# Substitutions in a minibinder against a thymidylate kinase-like protein

An arginine on a target loop stands out at this site, offering a positive charge beside a leucine-rich helical surface. The target is a thymidylate kinase-like domain-containing protein from the Parcubacteria group, and the binder is a 79-residue miniprotein. All structures and binding effects here were inferred by computation rather than observed.

Target sequence: MPKNQKGKFIVLYGANNLGKSTQAKLLVEKLIISFGKNAEYLKYAVYNLDPSGPLITEYLKQKNPRHFTPLEFQMLQVLNRTQNQPILLEKLDKGAWIVAEDYTGSGIAWGMTEGIDKNLLYTLNSHLQKEDLGILFQGEPFPENLDKNNIHETNLAVLQKVNQSFAEIAQDFGWHIINANQSIEEVHQQILDIIKRKITIIE

Starting binder: MKEKVEEVKKAFRRFLKNFAKDAKKGEFSEKEKEELKKLVSKVYPEEEREELFEILTNLPPYVDPIAQLLTKIIELMNQ

Predicted complex (target, then binder):
């Protein structure tokens, strides 16, 4: 009886519009229905977490009206993750599996893309809970899903840079890489195969 | 790295000022205030501390996240 067994923390990474949300929700459903887990979807940034969440939304959706520097924005993101950490840890300690869309790796990748030193970004995030499994989505974005008002979604050259940053830190974090340009079912099955190989899903 | 750490300290100070403009006022225990004062004293010179103490003591209950971020800044200073 694994009442006290910690849940698993799985994070899906990658540039926007590679199908991360769809895959995270499918994985949660599969974990619940097929494996009997208490599983939840989580999206970072946690936008409803006052006051960091609304400030992040302003930066991204309203073209940074407060004129935060990239470093100030990354500190805001670290604060948001840190504010949520007790909630995350409590759920994991109670055995919930958390499937997150984005996390520390996303902040590090975007920060590197903006010219912030990688070691500085790693240190600022080093107190945060490490995911048990990270999966990096790569491929061509699905153009119909781009949010034209989001500062991080509208510049192709910037998106190419952040993809390079993600690939670099994937080596450091030991993330698994998946080609996002497959059917929903094919990507989903590949995620399940990785989980079965790397995490004990049946105890 | 020293110049980048000074940039972080400057950014954190500016971040707190922007954060405080929108934050609801809160109450802190004497233990929380002492913890924050100790951390701020490790990062900033004496002439900057009074303003930072005022900002931090007026924030809602973000002591733990702010303290953790200050601890990371101290870690950077020691690298």
């Amino acid at each position: 009886m694994p009442k006290n067994q910690k849940g698993k923390f799985i994070v899906l990474y990658g540039a926007n519009n590679l199908g991360k949300s769809t895959q995270a929700k499918l994985l949660v459903e599969k974990l619940i229905i097929s494996f009997g887990k208490n599983a939840e979807y989580l999206k970072y940034a946690v936008y409803n977490l006052d006051p960091s969440g609304p400030l992040i939304t302003e930066y991204l959706k309203q073209k940074n009206p407060r004129h935060f520097t990239p470093l100030e924005f990354q500190m805001l993101q670290v604060l948001n993750r840190t504010q949520n950490q007790p909630i995350l840890l409590e759920k994991l300690d109670k055995g919930a599996w958390i499937v997150a869309e984005d996390y520390t790796g996303s902040g590090i990748a975007w920060g590197m893309t903006e010219g912030i030193d990688k070691n500085l970004l790693y240190t600022l995030n080093s107190h945060l809970q490490k995911e048990d499994l990270g999966i990096l989505f790569q491929g061509e974005p699905f153009p119909e899903n781009l949010d034209k008002n989001n500062i991080h979604e509208t510049n192709l050259a910037v998106l190419q840079k952040v993809n390079q940053s993600f690939a670099e830190i994937a080596q450091d974090f030991g993330w698994h890489i998946i080609n996002a340009n497959q059917s929903i079912e094919e990507v989903h099955q590949q995620i399940l195969d990785i989980i079965k190989r790397k995490i004990t899903i049946i105890e | 790295m020293k110049e980048k750490v000074e940039e972080v300290k400057k950014a954190f100070r500016r971040f707190l000022k922007n954060f405080a403009k929108d934050a609801k006022k809160g109450e802190f225990s004497e233990k929380e205030k002492e913890e924050l004062k100790k951390l701020v004293s490790k990062v900033y010179p004496e002439e900057e501390r009074e303003e930072l103490f005022e900002i931090l003591t007026n924030l809602p209950p973000y002591v733990d996240p702010i303290a953790q971020l200050l601890t990371k800044i101290i870690e950077l200073m020691n690298q």

The binder engaged the site mainly through helices 1 and 4. Each variant was built on, and compared with, the parent sequence, meaning the best design up to that point.

## Variant 1

Binder arginine 14, which lay against target Glu72 and formed a salt bridge with it, was changed to leucine. With leucine in place, the binder was predicted to underperform the parent sequence by a wide margin. No reliable bound structure emerged. Leucine cannot pair with a carboxylate, so the salt bridge may have been an important anchor.

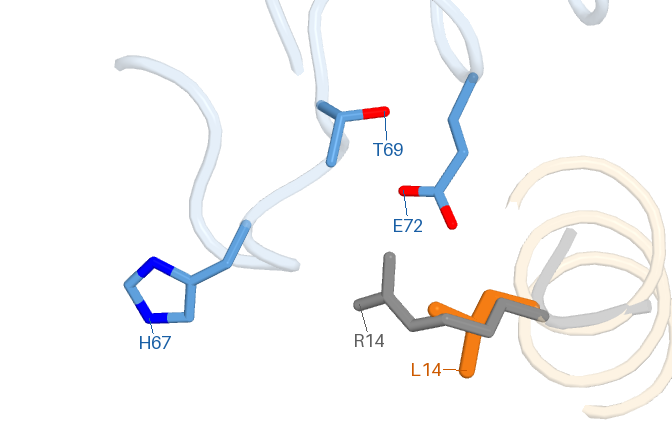
Binder arginine 14 (gray) to leucine (orange), with target His67, Thr69 and Glu72 in blue. These views use one predicted model apiece and draw its polar contacts as dashes; the text follows the consensus of the predictions, so the two can differ.

## Variant 2

Binder phenylalanine 15, resting on target Leu76 and Leu79, went to isoleucine. This variant was expected to bind more tightly and became the parent sequence. Ile15 contacted target Glu72, Met75 and Leu76, while binder Val8 reached target Met75, Phe12 reached target Leu79, and Asn18 hydrogen-bonded to target Arg66. A more compact hydrophobic side chain probably let helix 1 settle better.

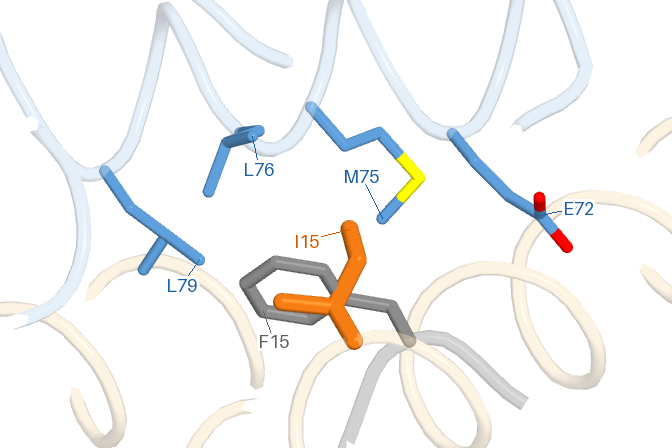
Phenylalanine 15 to isoleucine, with target Glu72, Met75, Leu76 and Leu79.

## Variant 3

Binder lysine 72 to leucine replaced a side chain that touched target Leu124 and His127 and hydrogen-bonded to Ser126. The substitution was predicted to be detrimental and was dropped. Leu72 kept only target Leu124, and binder Val8, Leu76 and Gln79 also lost contacts. Lysine's long stem and polar tip apparently both suited this spot.

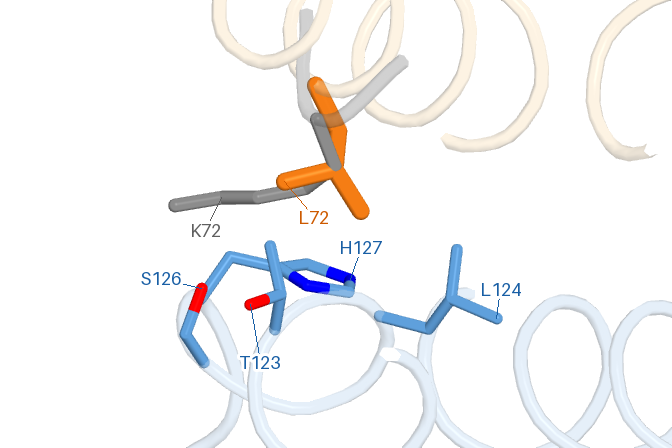
Lysine 72 to leucine, with target Leu124, Ser126 and His127.

## Variant 4

Binder glutamine 68, lying against target Thr82 and His127, went to serine. The prediction amounted to a neutral change, so glutamine stayed. The shorter serine only grazed those residues, suggesting that the original contacts contributed little.

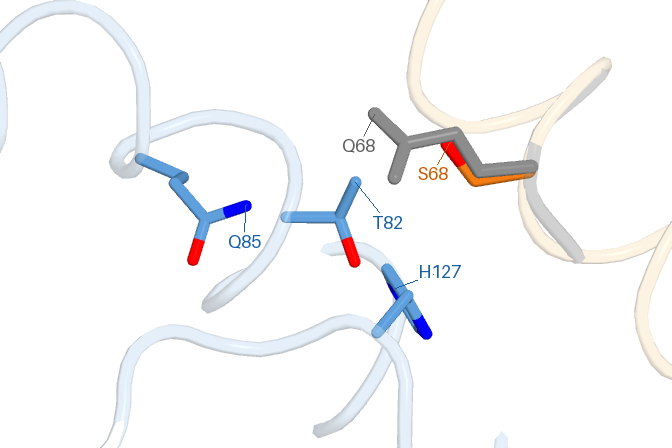
Glutamine 68 to serine, with target Thr82, Gln85 and His127.

## Variant 5

Binder asparagine 18, which hydrogen-bonded to target Arg66 and touched Phe68, was changed to isoleucine. Predicted binding held, and the parent sequence stood. Ile18 met target Leu55 and Phe68, while binder Ile15 lost target Leu76. New hydrophobic contact may have offset the missing hydrogen bond.

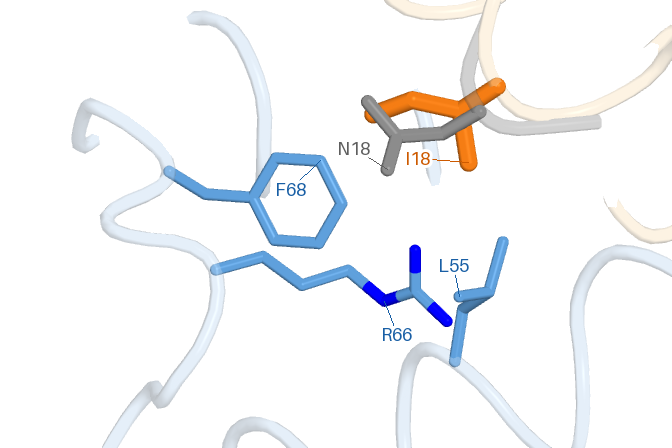
Asparagine 18 to isoleucine, with target Leu55, Arg66 and Phe68.

## Variant 6

Binder glutamate 75, which only brushed target Thr123 and Ser126, went to aspartate. If tested, this variant was expected to come out level with the parent sequence, and it was not kept. Asp75 skimmed target Thr123, consistent with a peripheral role. Binder Tyr62 traded hydrogen bonds with target Gln83 and the Leu79 backbone for one with the Asp50 backbone.

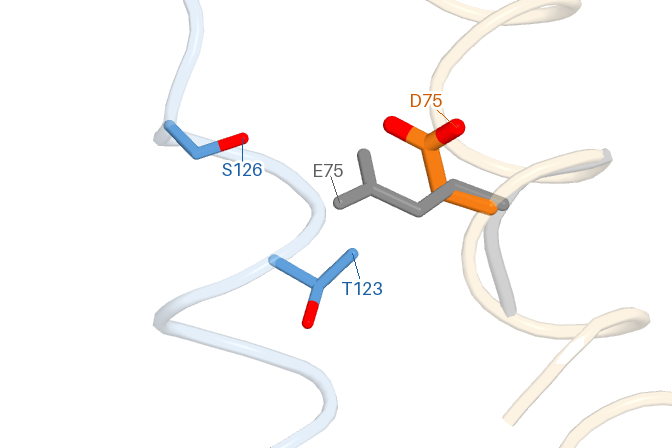
Glutamate 75 to aspartate, with target Thr123 and Ser126.

## Variant 7

This variant combined binder lysine 24 to histidine, tyrosine 62 to tryptophan and glutamine 79 to serine. Lys24 had no lasting contact, Tyr62 touched target Pro51 and hydrogen-bonded to Gln83 and the Leu79 backbone, and binder Gln79 hydrogen-bonded to target Asn119 and Thr123.

With these in place, the binder was predicted to underperform the parent sequence. Trp62 touched target Pro51 and Gln83 without hydrogen bonding, and neither His24 nor Ser79 engaged the target. Lost polar contacts were a plausible cause, though no substitution was isolated.

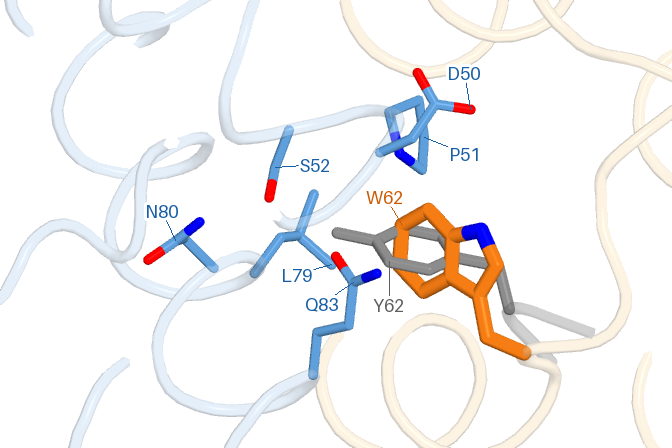
Tyrosine 62 to tryptophan, with target Pro51, Leu79 and Gln83.

## Variant 8

Binder isoleucine 15 to aspartate came with isoleucine 66 to lysine and glutamate 75 to lysine. Ile15 sat against target Glu72, Met75 and Leu76, whereas Ile66 grazed target Leu79 and Glu75 was peripheral. The variant was expected to bind far less tightly, and no dependable complex was obtained. Placing a carboxylate among hydrophobic residues and beside target Glu72 was probably costly, but the lysines may have contributed.

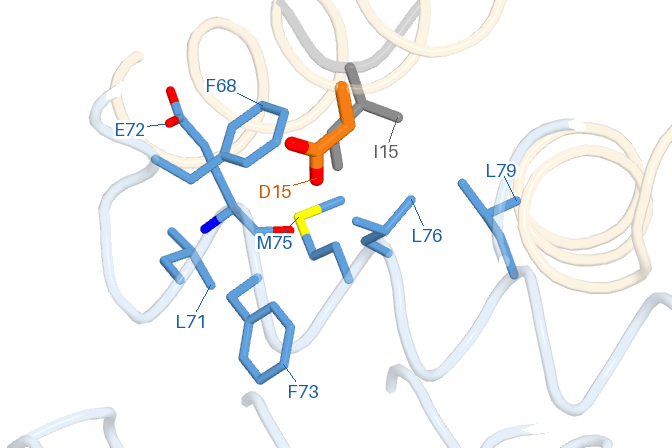
Isoleucine 15 to aspartate, overlaid on the parent sequence's pose, with target Glu72, Met75 and Leu76.

## Variant 9

Binder aspartate 22, salt-bridged to target Arg66, went to glutamate. This was computed to be about neutral for binding, so aspartate remained. Glu22 kept the bridge and leaned on target Leu55 and Arg66, while binder Tyr62 again switched to target Asp50. Either acid seemed able to serve the arginine.

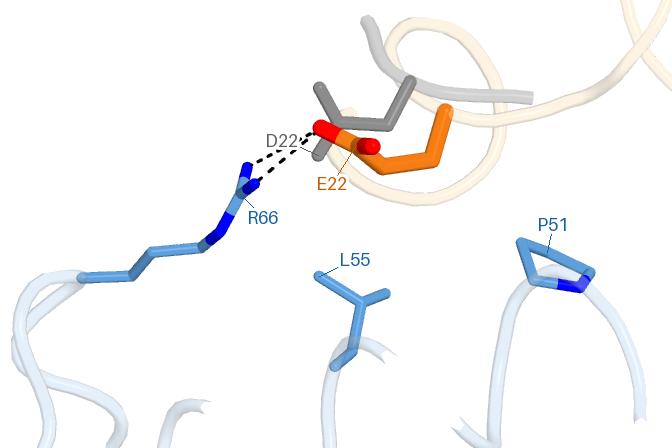
Aspartate 22 to glutamate, with target Pro51, Leu55 and Arg66.

## Variant 10

The binder substitutions were alanine 11 to glutamate, phenylalanine 19 to methionine and the peripheral glutamate 75 to tyrosine. Ala11 touched target Leu71 and Glu72, and Phe19 covered target Pro51, Ser52, Leu55, Leu76 and Leu79. In sum, the prediction was a large setback. The binder could not be placed with confidence. An acid beside target Glu72 and the loss of a broadly packed ring were both plausible causes, but they could not be separated.

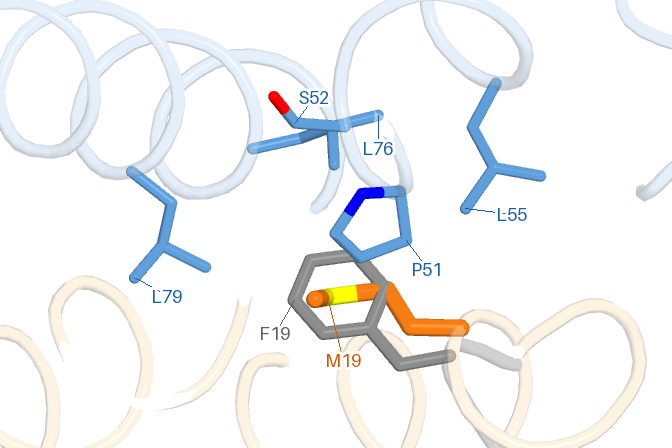
Phenylalanine 19 to methionine, overlaid on the parent sequence's pose, with target Pro51, Leu55 and Leu79.

## Variant 11

Binder asparagine 18 to glutamate was paired with alanine 67 to isoleucine. Asn18 engaged target Arg66 and Phe68, while Ala67 had no persistent contact. Predicted binding improved, and both entered the parent sequence.

Glu18 formed a salt bridge with target Arg66 and still touched Phe68. Binder Arg14 also reached target Phe68, although it lost a hydrogen bond to the target His67 backbone and binder Tyr62 lost its own hydrogen bonds. The new charge pair was the likelier explanation, but Ile67, still off the interface, could have acted indirectly.

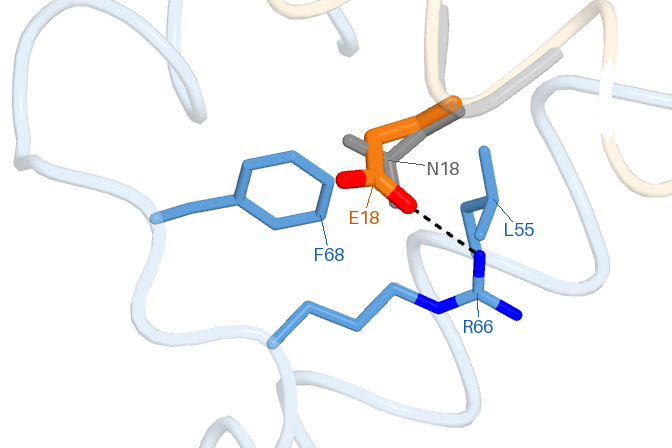
Asparagine 18 to glutamate, with target Leu55, Arg66 and Phe68.

## Variant 12

Binder isoleucine 15 went to glycine and leucine 76 to glutamate. The isoleucine had contacted target Glu72, Met75 and Leu76, and the leucine target Leu120, Thr123 and Leu124. If tested, the pair was expected to fall far behind the parent sequence. No trustworthy binding mode appeared. Stripping hydrophobic side chains from both contact helices probably hurt, and glycine may also have loosened helix 1.

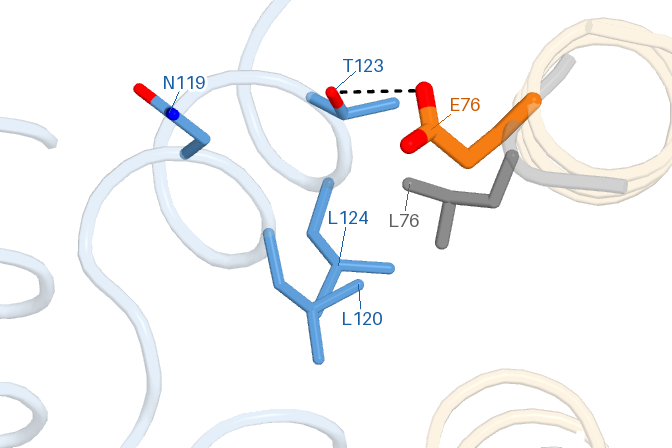
Binder leucine 76 to glutamate, with target Leu120, Thr123 and Leu124.

## Variant 13

Binder phenylalanine 12, seated on target Met75 and Leu79, went to tyrosine, and the peripheral glutamate 75 to alanine. With both in place, the modelled binder greatly underperformed the parent sequence.

Tyr12 kept the same partners and Ala75 had none. Binder Lys72 gained contacts with target Thr123, but binder Val8, Leu76 and Gln79 lost others. A hydroxyl in nonpolar surroundings may have shifted the interface, although the alanine could not be excluded.

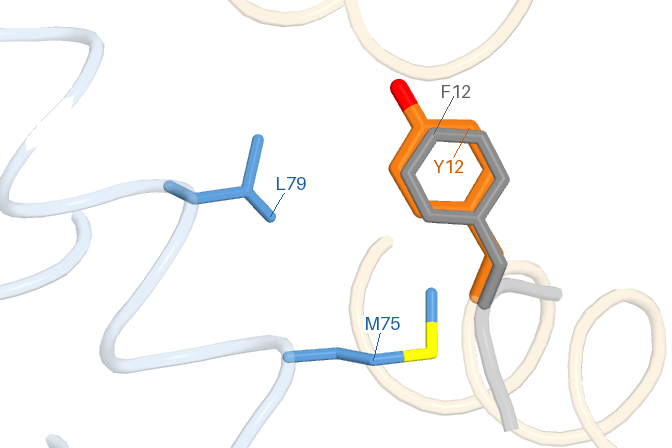
Phenylalanine 12 to tyrosine, with target Met75 and Leu79.

## Variant 14

Binder proline 65, touching target Thr82 and Gln83 from helix 4, was changed to valine. The variant was expected to bind more tightly and became the parent sequence. Val65 kept both contacts and added target Leu79, while binder Ile15 gained target Phe68 and Leu79 and lost Met75. Fuller hydrophobic coverage of target Leu79 was a likely reason.

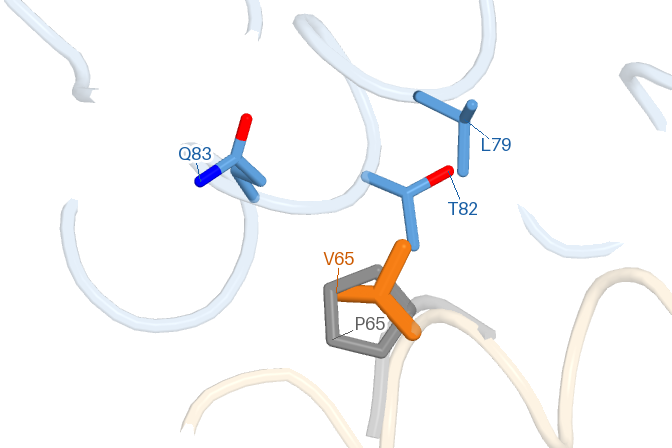
Proline 65 to valine, with target Leu79, Thr82 and Gln83.

## Variant 15

Binder valine 8, nestled among target Leu71, Met75 and Leu120, went to asparagine. This was predicted to be strongly detrimental relative to the parent sequence. Asn8 retained only target Leu120, and binder Phe12 and Ile15 lost target Leu79 and Leu76, respectively. This greasy patch probably offered an amide nothing in return for shedding water.

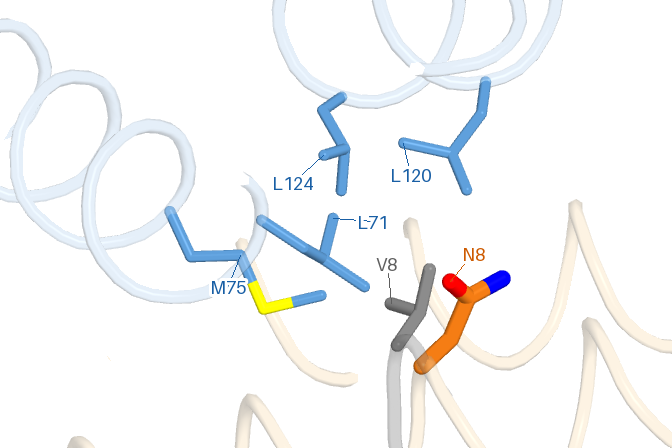
Valine 8 to asparagine, with target Leu71, Met75, Leu120 and Leu124.

## Variant 16

Binder valine 8 to alanine came with lysine 21 to histidine and glutamate 75 to alanine. Val8 filled the same hydrophobic patch, Lys21 sat near the like-charged target Arg66, and Glu75 was peripheral. The computed verdict was a setback.

Ala8 scarcely reached the patch, His21 made no stable contact, and Ala75 brushed target Thr123, though binder Ile15 regained target Met75. Underfilling at position 8 may have outweighed any relief of repulsion.

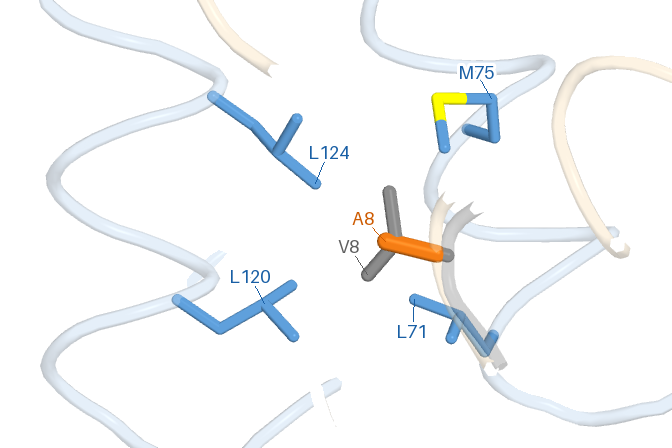
Valine 8 to alanine, with target Leu71, Met75, Leu120 and Leu124.

## Variant 17

This variant changed binder valine 5 to leucine, glutamate 7 to isoleucine and phenylalanine 19 to tryptophan. The first two had grazed target Leu120 and Leu71, respectively, while Phe19 spanned target Pro51, Ser52, Leu55, Leu76 and Leu79. Predicted binding worsened sharply.

Leu5 had no regular partner, Ile7 rested on target Leu71, and Trp19 kept only target Pro51 and Leu79. Binder Lys4, Val8 and Phe12 also lost contacts. The larger ring may have displaced helix 1, though its effect was not isolated.

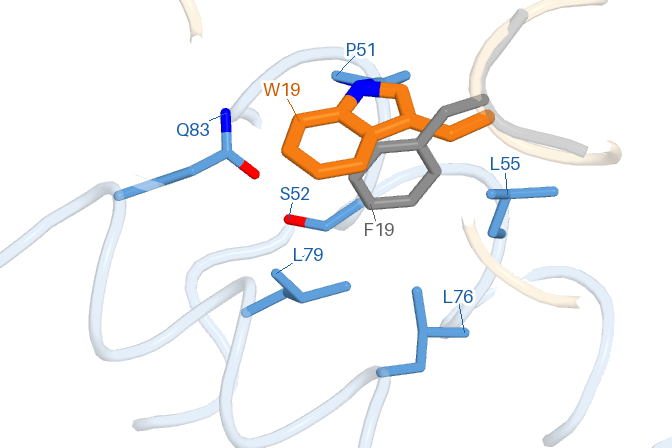
Phenylalanine 19 to tryptophan, with target Pro51, Ser52, Leu55 and Leu79.

## Variant 18

Binder lysine 4 went to glutamate, proline 60 to glycine and leucine 69 to valine. Lys4 had formed a salt bridge with target Asp117, Pro60 lay in a loop without lasting contact, and Leu69 touched target Val78 and Leu79. If tested, this variant was expected to come out ahead of the parent sequence, and all three substitutions were kept.

Val69 met target Met75 and Leu79, Gly60 stayed clear, and Glu4 sat near the like-charged target Asp117. Binder Val8 exchanged target Met75 for Leu124, Ile15 regained target Met75, Asp22 recovered its bridge to target Arg66, and Phe19 lost target Leu76. Repacking may have outweighed the unfavorable charge, but the contacts did not clearly explain the gain.

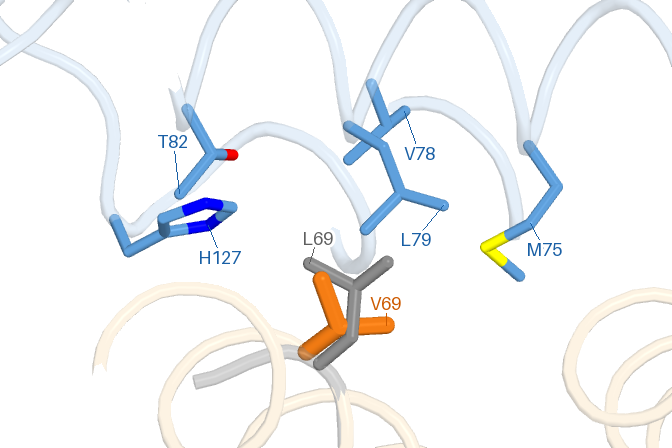
Leucine 69 to valine, with target Met75, Val78 and Leu79.

## The resulting design

Variant 18 was the best overall and was predicted to bind far better than the starting binder. It carried lysine 4 to glutamate, phenylalanine 15 to isoleucine, asparagine 18 to glutamate, proline 60 to glycine, proline 65 to valine, alanine 67 to isoleucine and leucine 69 to valine.

Final binder: MKEEVEEVKKAFRRILKEFAKDAKKGEFSEKEKEELKKLVSKVYPEEEREELFEILTNLGPYVDVIIQVLTKIIELMNQ

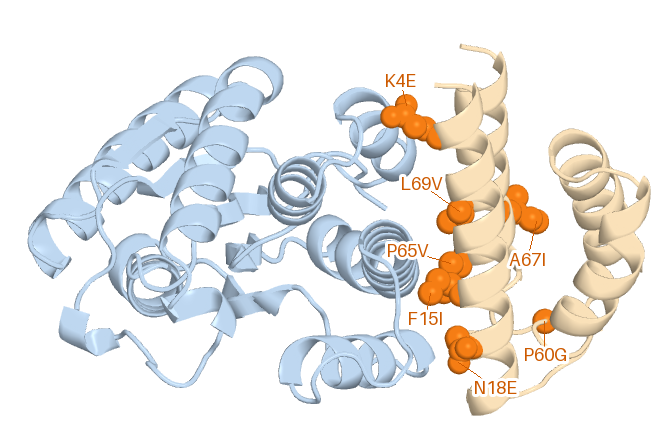
The final complex, with the target pale blue, the binder pale orange and side chains that differ from the start as orange spheres.

## What this target wants from a binder

The predictions favored well-fitted hydrophobic side chains over target Leu71, Met75, Leu76, Leu79 and their neighbors. On binder helix 1, that meant valine at 8, alanine at 11, isoleucine at 15 and phenylalanine at 12 and 19. On helix 4, it meant valine at 65 and 69, with leucine at 76 covering target Leu120 and Leu124. Single substitutions supported the choices at 8, 15 and 65, while the rest came from combined changes.

Around that core, the models favored binder Arg14 against target Glu72, acids at 18 and 22 facing target Arg66, and binder Lys72 reaching target Ser126. Binder positions 68 and 75 tolerated shorter polar residues.

The predictions argued against polar groups in the core and against leucine in place of binder Arg14 or Lys72. Less certainly, they disfavored undersized residues at 8 and 15, methionine or tryptophan at 19, and replacing binder Tyr62 and Gln79 together.